# Shaping a minibinder for CD276

The target was CD276 antigen: MSYITSRIRLQQSRDSHAPPPLISPASSPPAAKEVRVPEQPVVALYGSDAVLNCTFGDGRAFNLSELSVFWQLTDTKRSVHAFWRRRDQLADQAARFANRTALSAAGLGAGDASLLLRRVVVADEGSYTCFVRVRDYGSAALLLQVAGE

The starting minibinder was: MEEELKKREEELIERIKELLKELRGYDSQFYGFLKERFEAIQRGRKEIKDPERRVMALEFIKDYLEEMLEDAKKQ

Co-folded model of the target and the binder:
């Protein structure tokens, strides 16, 4: 599974260090599956909606029927939201996320796999991984923080 | 019936194991991810009291594995 696109977001992105670790861009797996998430924690107010930003790809067109998107809790690997075969696939969604998650269908075709998480509660706080596969795959994890008021 | 759902649960688990073994030969990159998700689903089953919900979660990963294997074989 592990591909180079799963990154410590901020420091590697900000430093612009050429190939991360010892892999040059020319020898990497297909770079077209870059997965990008915010460097800073996403902060949401209790009871409000949160957008967990995730973008992928390099602007090239792709067949939406070949797209799989999985949002999962980083530590437990429990499902938060899944999309494949051009539909949401929520049978293994963790129950606490039921009826609170959405992807933008229009956004998916444009490389935007951002997740809307409605009515956040403190239990939602944590690390979320956005996993994207278009023939090959990439992933990145972000942190959601939930504030009072 | 709950007995019927529990038997189906066991059949799905065995089928998923077979699918994962086969996927490893076709797409080892994705094998690791799906194996971890299967393990997470099995851990979560202990907390899910509704047998229909447990069966649905297993059917989800079985269906996805079957689709991935079918795609891999179309080369």
């Amino acid at each position: 599974m592990s591909y180079i696109t799963s990154r410590i977001r901020l420091q590697q992105s900000r430093d612009s260090h050429a190939p991360p670790p010892l892999i040059s861009p020319a020898s990497s797996p297909p770079a077209a599956k870059e997965v990008r998430v915010p460097e800073q924690p996403v902060v949401a107010l209790y009871g409000s909606d949160a957008v967990l930003n995730c973008t992928f790809g390099d602007g090239r067109a792709f067949n939406l029927s070949e797209l799989s998107v999985f949002w999962q809790l980083t530590d437990t690997k429990r499902s938060v939201h899944a999309f494949w075969r051009r539909r949401d696939q929520l049978a293994d969604q963790a129950a606490r996320f039921a009826n609170r998650t959405a992807l933008s269908a229009a956004g998916l075709g444009a490389g935007d796999a951002s997740l809307l998480l409605r009515r956040v509660v403190v239990a939602d706080e944590g690390s979320y991984t956005c996993f994207v596969r278009v023939r090959d795959y990439g992933s990145a994890a972000l942190l959601l923080q939930v504030a009072g008021e | 019936m709950e007995e019927e759902l529990k038997k189906r649960e066991e059949e799905l688990i065995e089928r998923i194991k077979e699918l994962l073994k086969e996927l490893r030969g076709y797409d080892s990159q994705f094998y690791g991810f799906l194996k971890e998700r299967f393990e997470a689903i099995q851990r979560g089953r202990k907390e899910i009291k509704d047998p229909e919900r447990r069966v649905m979660a297993l059917e989800f990963i079985k269906d996805y594995l079957e689709e991935m294997l079918e795609d891999a074989k179309k080369q």

Every structure and binding outcome here is a prediction from a modeled interface, with nothing measured.

## Two edges of the interface

Round 1 tested Q29I, and computed binding was weaker than for the starting design, which remained the reference (the best design so far). Early in binder helix 2, Gln29 had rested against the target's Tyr137 and made a backbone hydrogen bond to it. The variant could not be placed reliably, perhaps because branched isoleucine fitted this edge poorly.

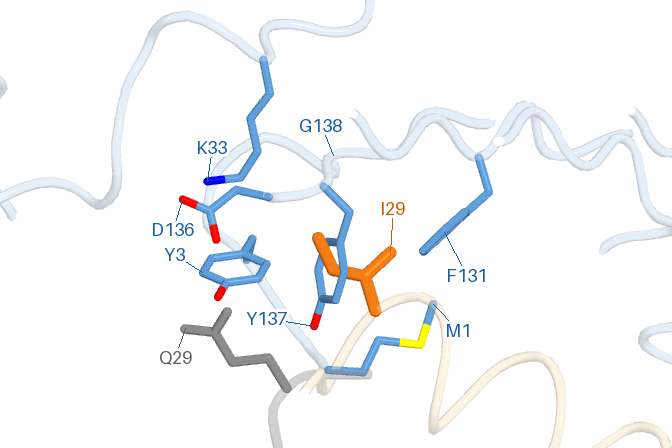
Q29I overlaid on the earlier pose near target Phe131 and Tyr137, with the old side chain gray, the new one orange and target residues blue. In every panel, a dashed line is a polar contact in that particular model; the discussion ignores those that don't recur across predictions.

Carrying E67D, the binder was predicted to bind like the reference, so Glu67 stayed. On helix 3, the shorter aspartate kept the salt bridge to target Arg85 but lost the packing against Trp84. Small adjustments elsewhere, including binder Phe60 reaching target Phe70, may have compensated.

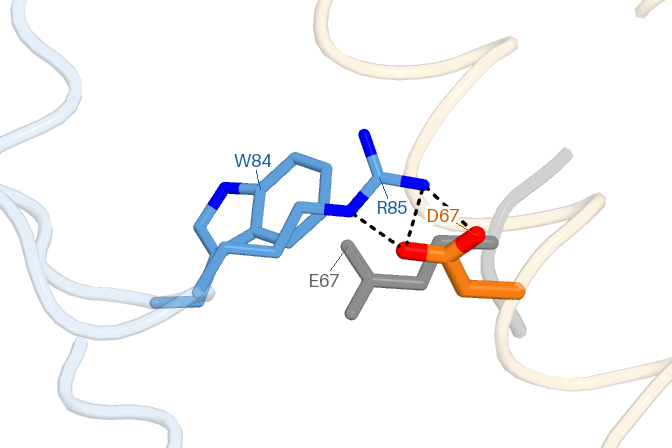
E67D beside target Trp84 and Arg85.

## Along the two binding helices

With Y64I, the modeled binder appeared to bind about as tightly, and the reference stood. Tyr64, on helix 3, had hydrogen-bonded to target Ser68 and lain against Ser68, Phe70 and Trp84; isoleucine reached only Trp84. The pose shifted, breaking the salt bridge from binder Asp27 to target Arg133, but fresh packing by binder Phe33, Met56 and Phe60 possibly offset the losses.

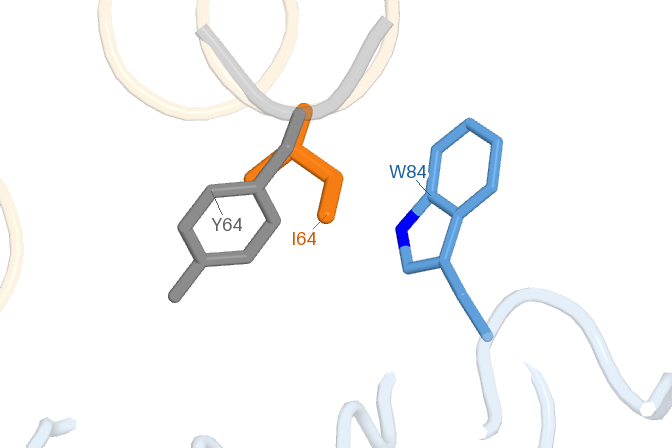
Y64I beside target Trp84, with the old binder overlaid on the new pose.

The sequence containing E47Q was predicted to bind more loosely and was dropped. The substitution removed a negative charge from helix 2 and left the pose uncertain. Glu47 had made no consistent target contact, so the contacts did not explain the loss.

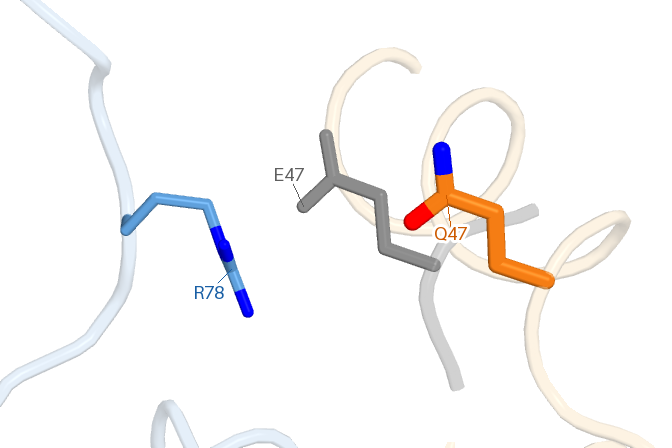
E47Q near target Arg78.

Computed binding for D63M was weaker, leaving the reference in place. Asp63, on helix 3, had only grazed target Trp84. Exchanging its charge for a longer, greasy side chain gave no dependable pose, an effect that so faint a contact could not account for.

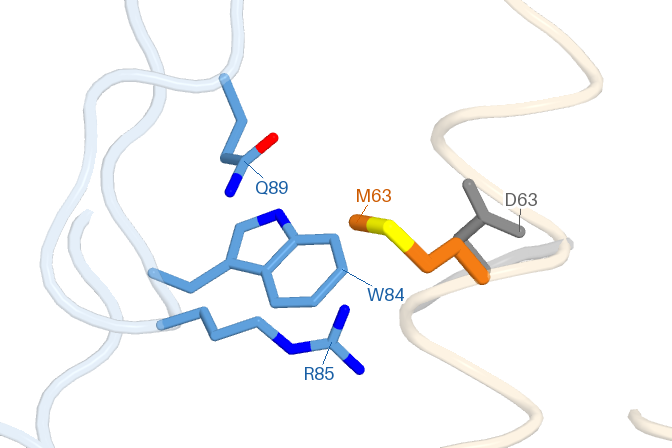
D63M overlaid on the earlier pose near target Trp84, Arg85 and Gln89.

Carrying R37Y, the binder was expected to bind worse than the reference and was set aside. From helix 2, Arg37 had packed against target Phe70, hydrogen-bonded to Gln72 and formed a salt bridge with Asp92. Tyrosine offers neither arginine's charge nor its flexible reach, which may be why no clear binding mode emerged.

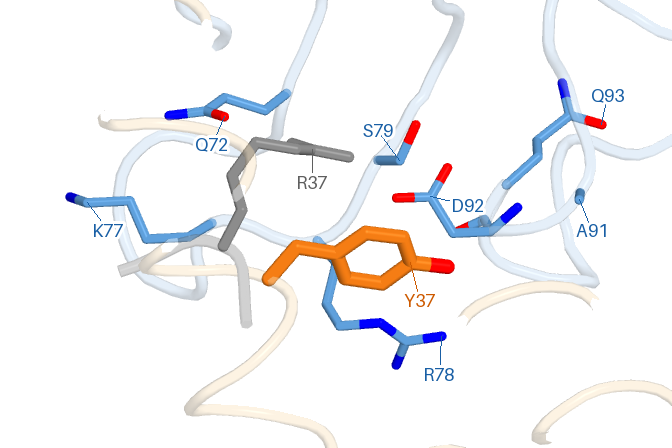
R37Y overlaid on the earlier pose near target Gln72, Ser79 and Asp92.

With R53M, the modeled binder appeared to bind less tightly, so Arg53 stayed. This helix 3 arginine had hydrogen-bonded to the target backbone at Ala91 and Gln93. Methionine's side chain cannot donate such bonds, and the variant's uncertain placement suggested that they helped secure this target loop.

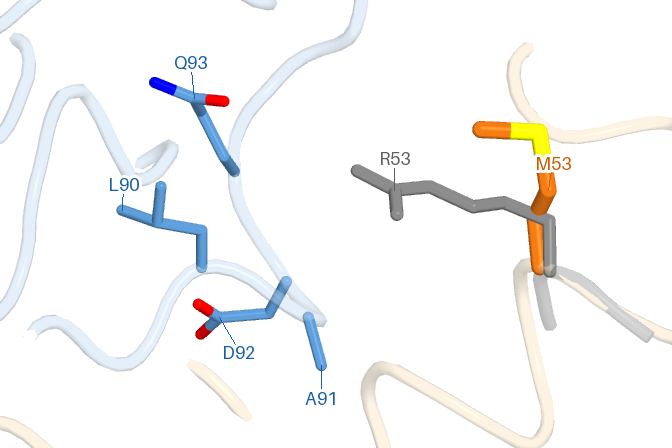
R53M overlaid on the earlier pose near target Ala91, Asp92 and Gln93.

## The target's aromatic face

The sequence containing F30A bound more loosely in the prediction and was not kept. Phe30, on helix 2, had nestled against target Phe131, Arg133 and Tyr137. Cutting it back to a methyl group left no trustworthy pose, suggesting that this reference relied on the ring to cover that patch.

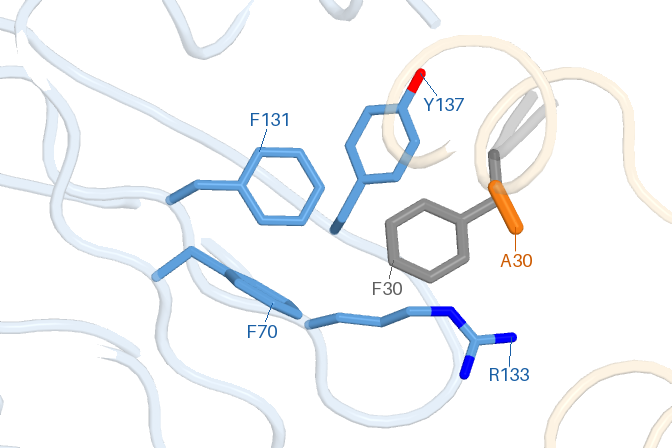
F30A overlaid on the earlier pose near target Phe131, Arg133 and Tyr137.

For Y64Q, computed binding was essentially unaltered, and Tyr64 was retained. Glutamine still packed against target Phe70 and Trp84 but lost Ser68. The pose moved, costing binder Asp27 its salt bridge while binder Gln29 gained a hydrogen bond to target Ser139. As with isoleucine, the interface seemed able to rearrange around the missing tyrosine.

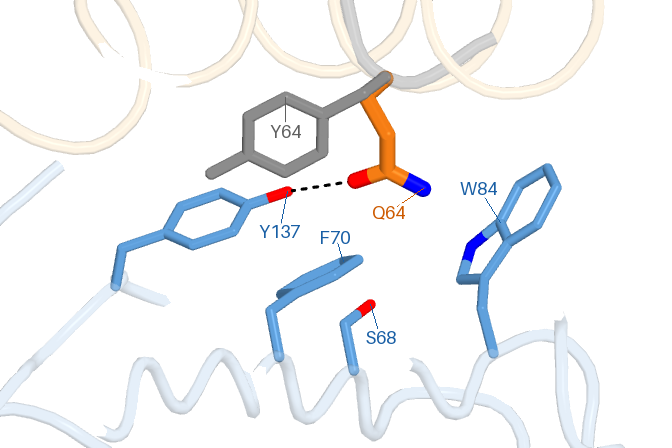
Y64Q near target Ser68, Phe70 and Trp84, with the old binder overlaid on the new pose.

Carrying F30I, the binder was predicted to bind worse than the reference and was discarded. It had no convincing pose. Although hydrophobic, isoleucine apparently could not replace the broad, flat surface that phenylalanine had offered target Phe131, Arg133 and Tyr137.

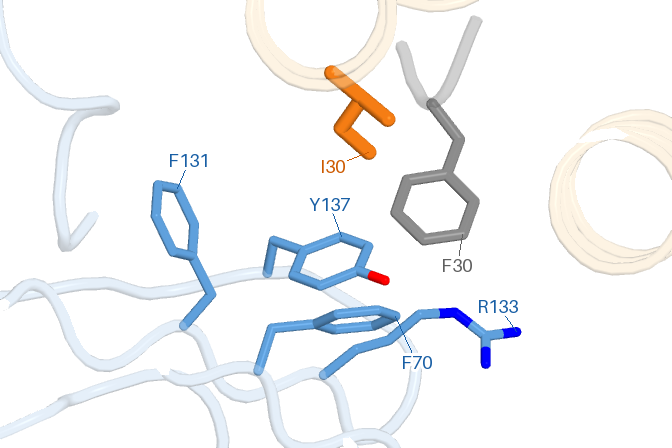
F30I among target Phe70, Phe131, Arg133 and Tyr137.

With F33V and F60W together, the modeled binder appeared to bind less tightly, and neither was kept. Binder Phe33, on helix 2, had contacted target Phe70 and Phe131, while binder Phe60, on helix 3, had met target Trp84, Gln89, Ala91 and Asp92. The new pose was unreliable. Valine may have left a gap, or tryptophan may have crowded the loop, but this round could not separate them.

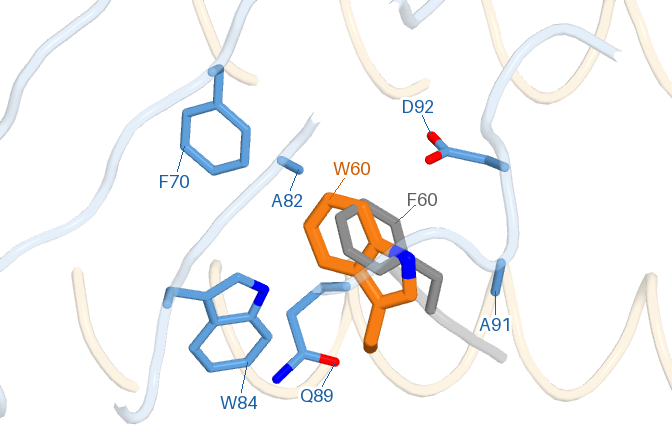
F60W near target Trp84, Gln89, Ala91 and Asp92.

The sequence containing Q29R was predicted to bind more loosely, so Gln29 again stayed. Arginine put a longer, charged side chain where glutamine had met target Tyr137, and the complex was poorly defined. Together with Q29I, this suggested a preference for a neutral, polar residue.

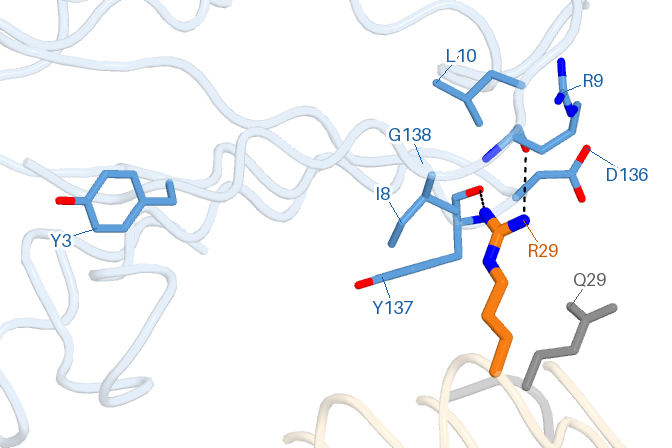
Q29R near target Arg9, Asp136 and Tyr137.

Computed binding for M68W was far tighter, and this variant became the reference. Like the methionine it replaced on helix 3, tryptophan only brushed target Arg133 in this model. The changes lay elsewhere: binder Glu47 gained a salt bridge to target Arg78, and binder Phe33 and Ala57 gained packing against target Gln72 and Ala91, respectively. Meanwhile, binder Arg37 lost its hydrogen bond to Gln72, and binder Phe60 left Ala91. The large ring may have helped seat the helices, though its own contacts did not explain so large a gain.

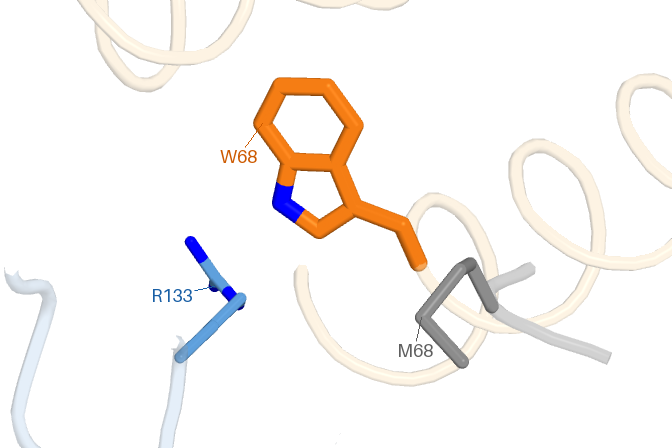
M68W beside target Arg133.

Carrying F30A and E36G, the binder was predicted to bind better than the reference, and both substitutions were carried forward. By now Phe30 had been packing only against target Arg133; alanine instead touched Tyr137 and made a backbone hydrogen bond to it. Farther along helix 2, glycine gave up Glu36's packing and salt bridge with target Lys77. Binder Asp27 gained a hydrogen bond to Tyr137, binder Arg37 recovered its bond to Gln72, and binder Ala40 reached target Arg78.

F30A alone had lowered predicted binding earlier, so its effect probably depended on its surroundings. Trp68 may have made the ring dispensable, or E36G may have supplied the benefit; neither substitution could be credited separately.

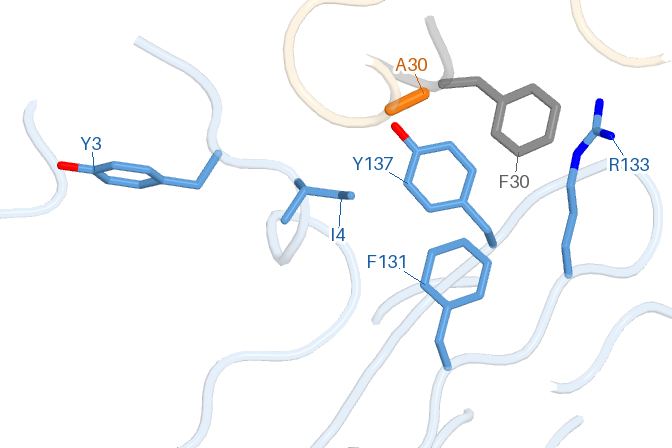
F30A near target Phe131, Arg133 and Tyr137.

## The target's loops around Ala91 and Lys77

With M56E, the modeled binder appeared to bind more tightly and became the reference. Met56, on helix 3, had leaned on target Ala91, whereas glutamate hardly reached it. A charged side chain may have suited a partly exposed position, but no new contact accounted for the improvement.

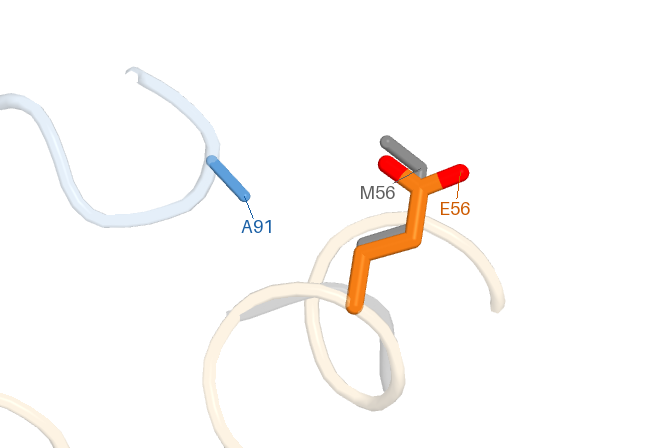
M56E beside target Ala91.

The sequence containing A40L was predicted to bind far more loosely and was dropped. Ala40, on helix 2, had fitted against target Lys77 and Arg78, while leucine kept only Lys77. Binder Arg37 and Arg43 lost their hydrogen bonds to target Gln72 and the Thr76 backbone, and binder Phe60 parted from target Ala82. The extra bulk probably wedged the helix away from the loop.

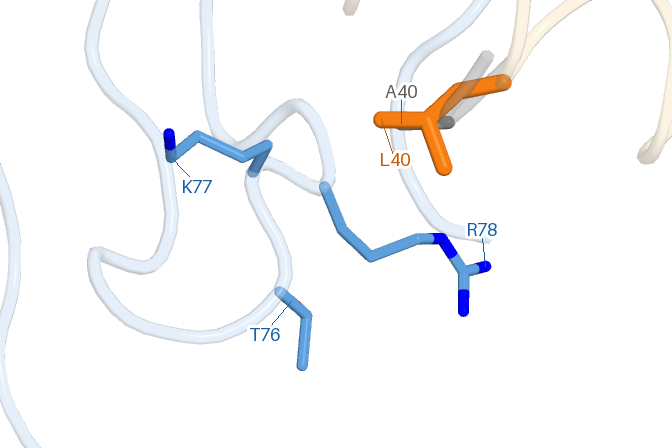
A40L against target Thr76, Lys77 and Arg78.

For R37M, computed binding was weaker, and the reference stood. Methionine preserved the packing against target Phe70 but lost arginine's hydrogen bonds to Gln72 and Ser79 and its salt bridge to Asp92. New contacts elsewhere, including a salt bridge from binder Asp71 to target Arg135, did not make up the difference. As with R37Y, the missing charged tip seemed to matter.

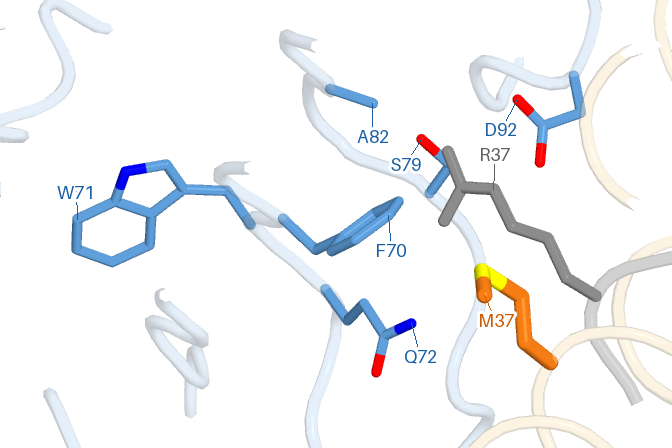
R37M among target Phe70, Gln72, Ser79 and Asp92.

## The whole interface

The best design combined F30A, E36G, M56E and M68W and was predicted to bind far better than the start. Its interface was modeled with confidence, and here Trp68 lay against target Phe131, Arg133 and Tyr137, the patch originally covered by binder Phe30.

Its sequence was: MEEELKKREEELIERIKELLKELRGYDSQAYGFLKGRFEAIQRGRKEIKDPERRVEALEFIKDYLEEWLEDAKKQ

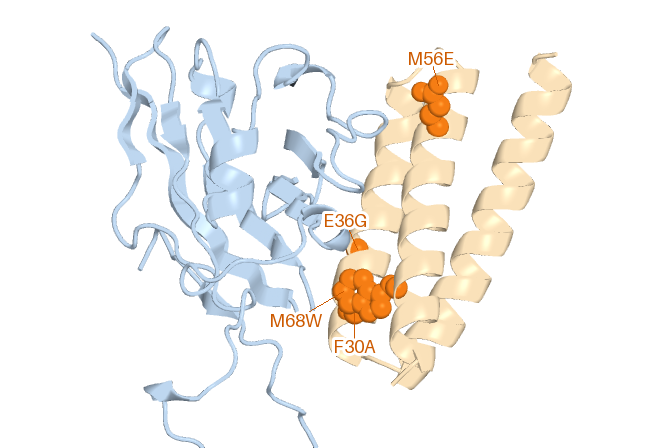
The final complex, with the target pale blue, the binder pale orange and the side chains changed from the start as orange spheres.

Against CD276, the predictions favored aromatic packing combined with well-placed arginines. Binder Phe33 and Phe60 covered the surface around target Phe70, while a large ring, best supplied by Trp68, covered the Phe131 patch. Binder Arg37 tied together target Gln72, Ser79 and Asp92, and binder Arg53 held the backbone at Ala91.

Around that core, the predictions favored a binder with glutamine at 29, small alanine at 40 and glutamate at 47 and 56. Ala30 and Gly36 were favored as a pair with Trp68 present. Position 64 tolerated isoleucine or glutamine, and 67 accepted either acid. The main changes to avoid were adding bulk at 40, replacing Arg37, Arg53 or Asp63, combining Val33 with Trp60, and removing the ring at 30 with nothing else covering its patch.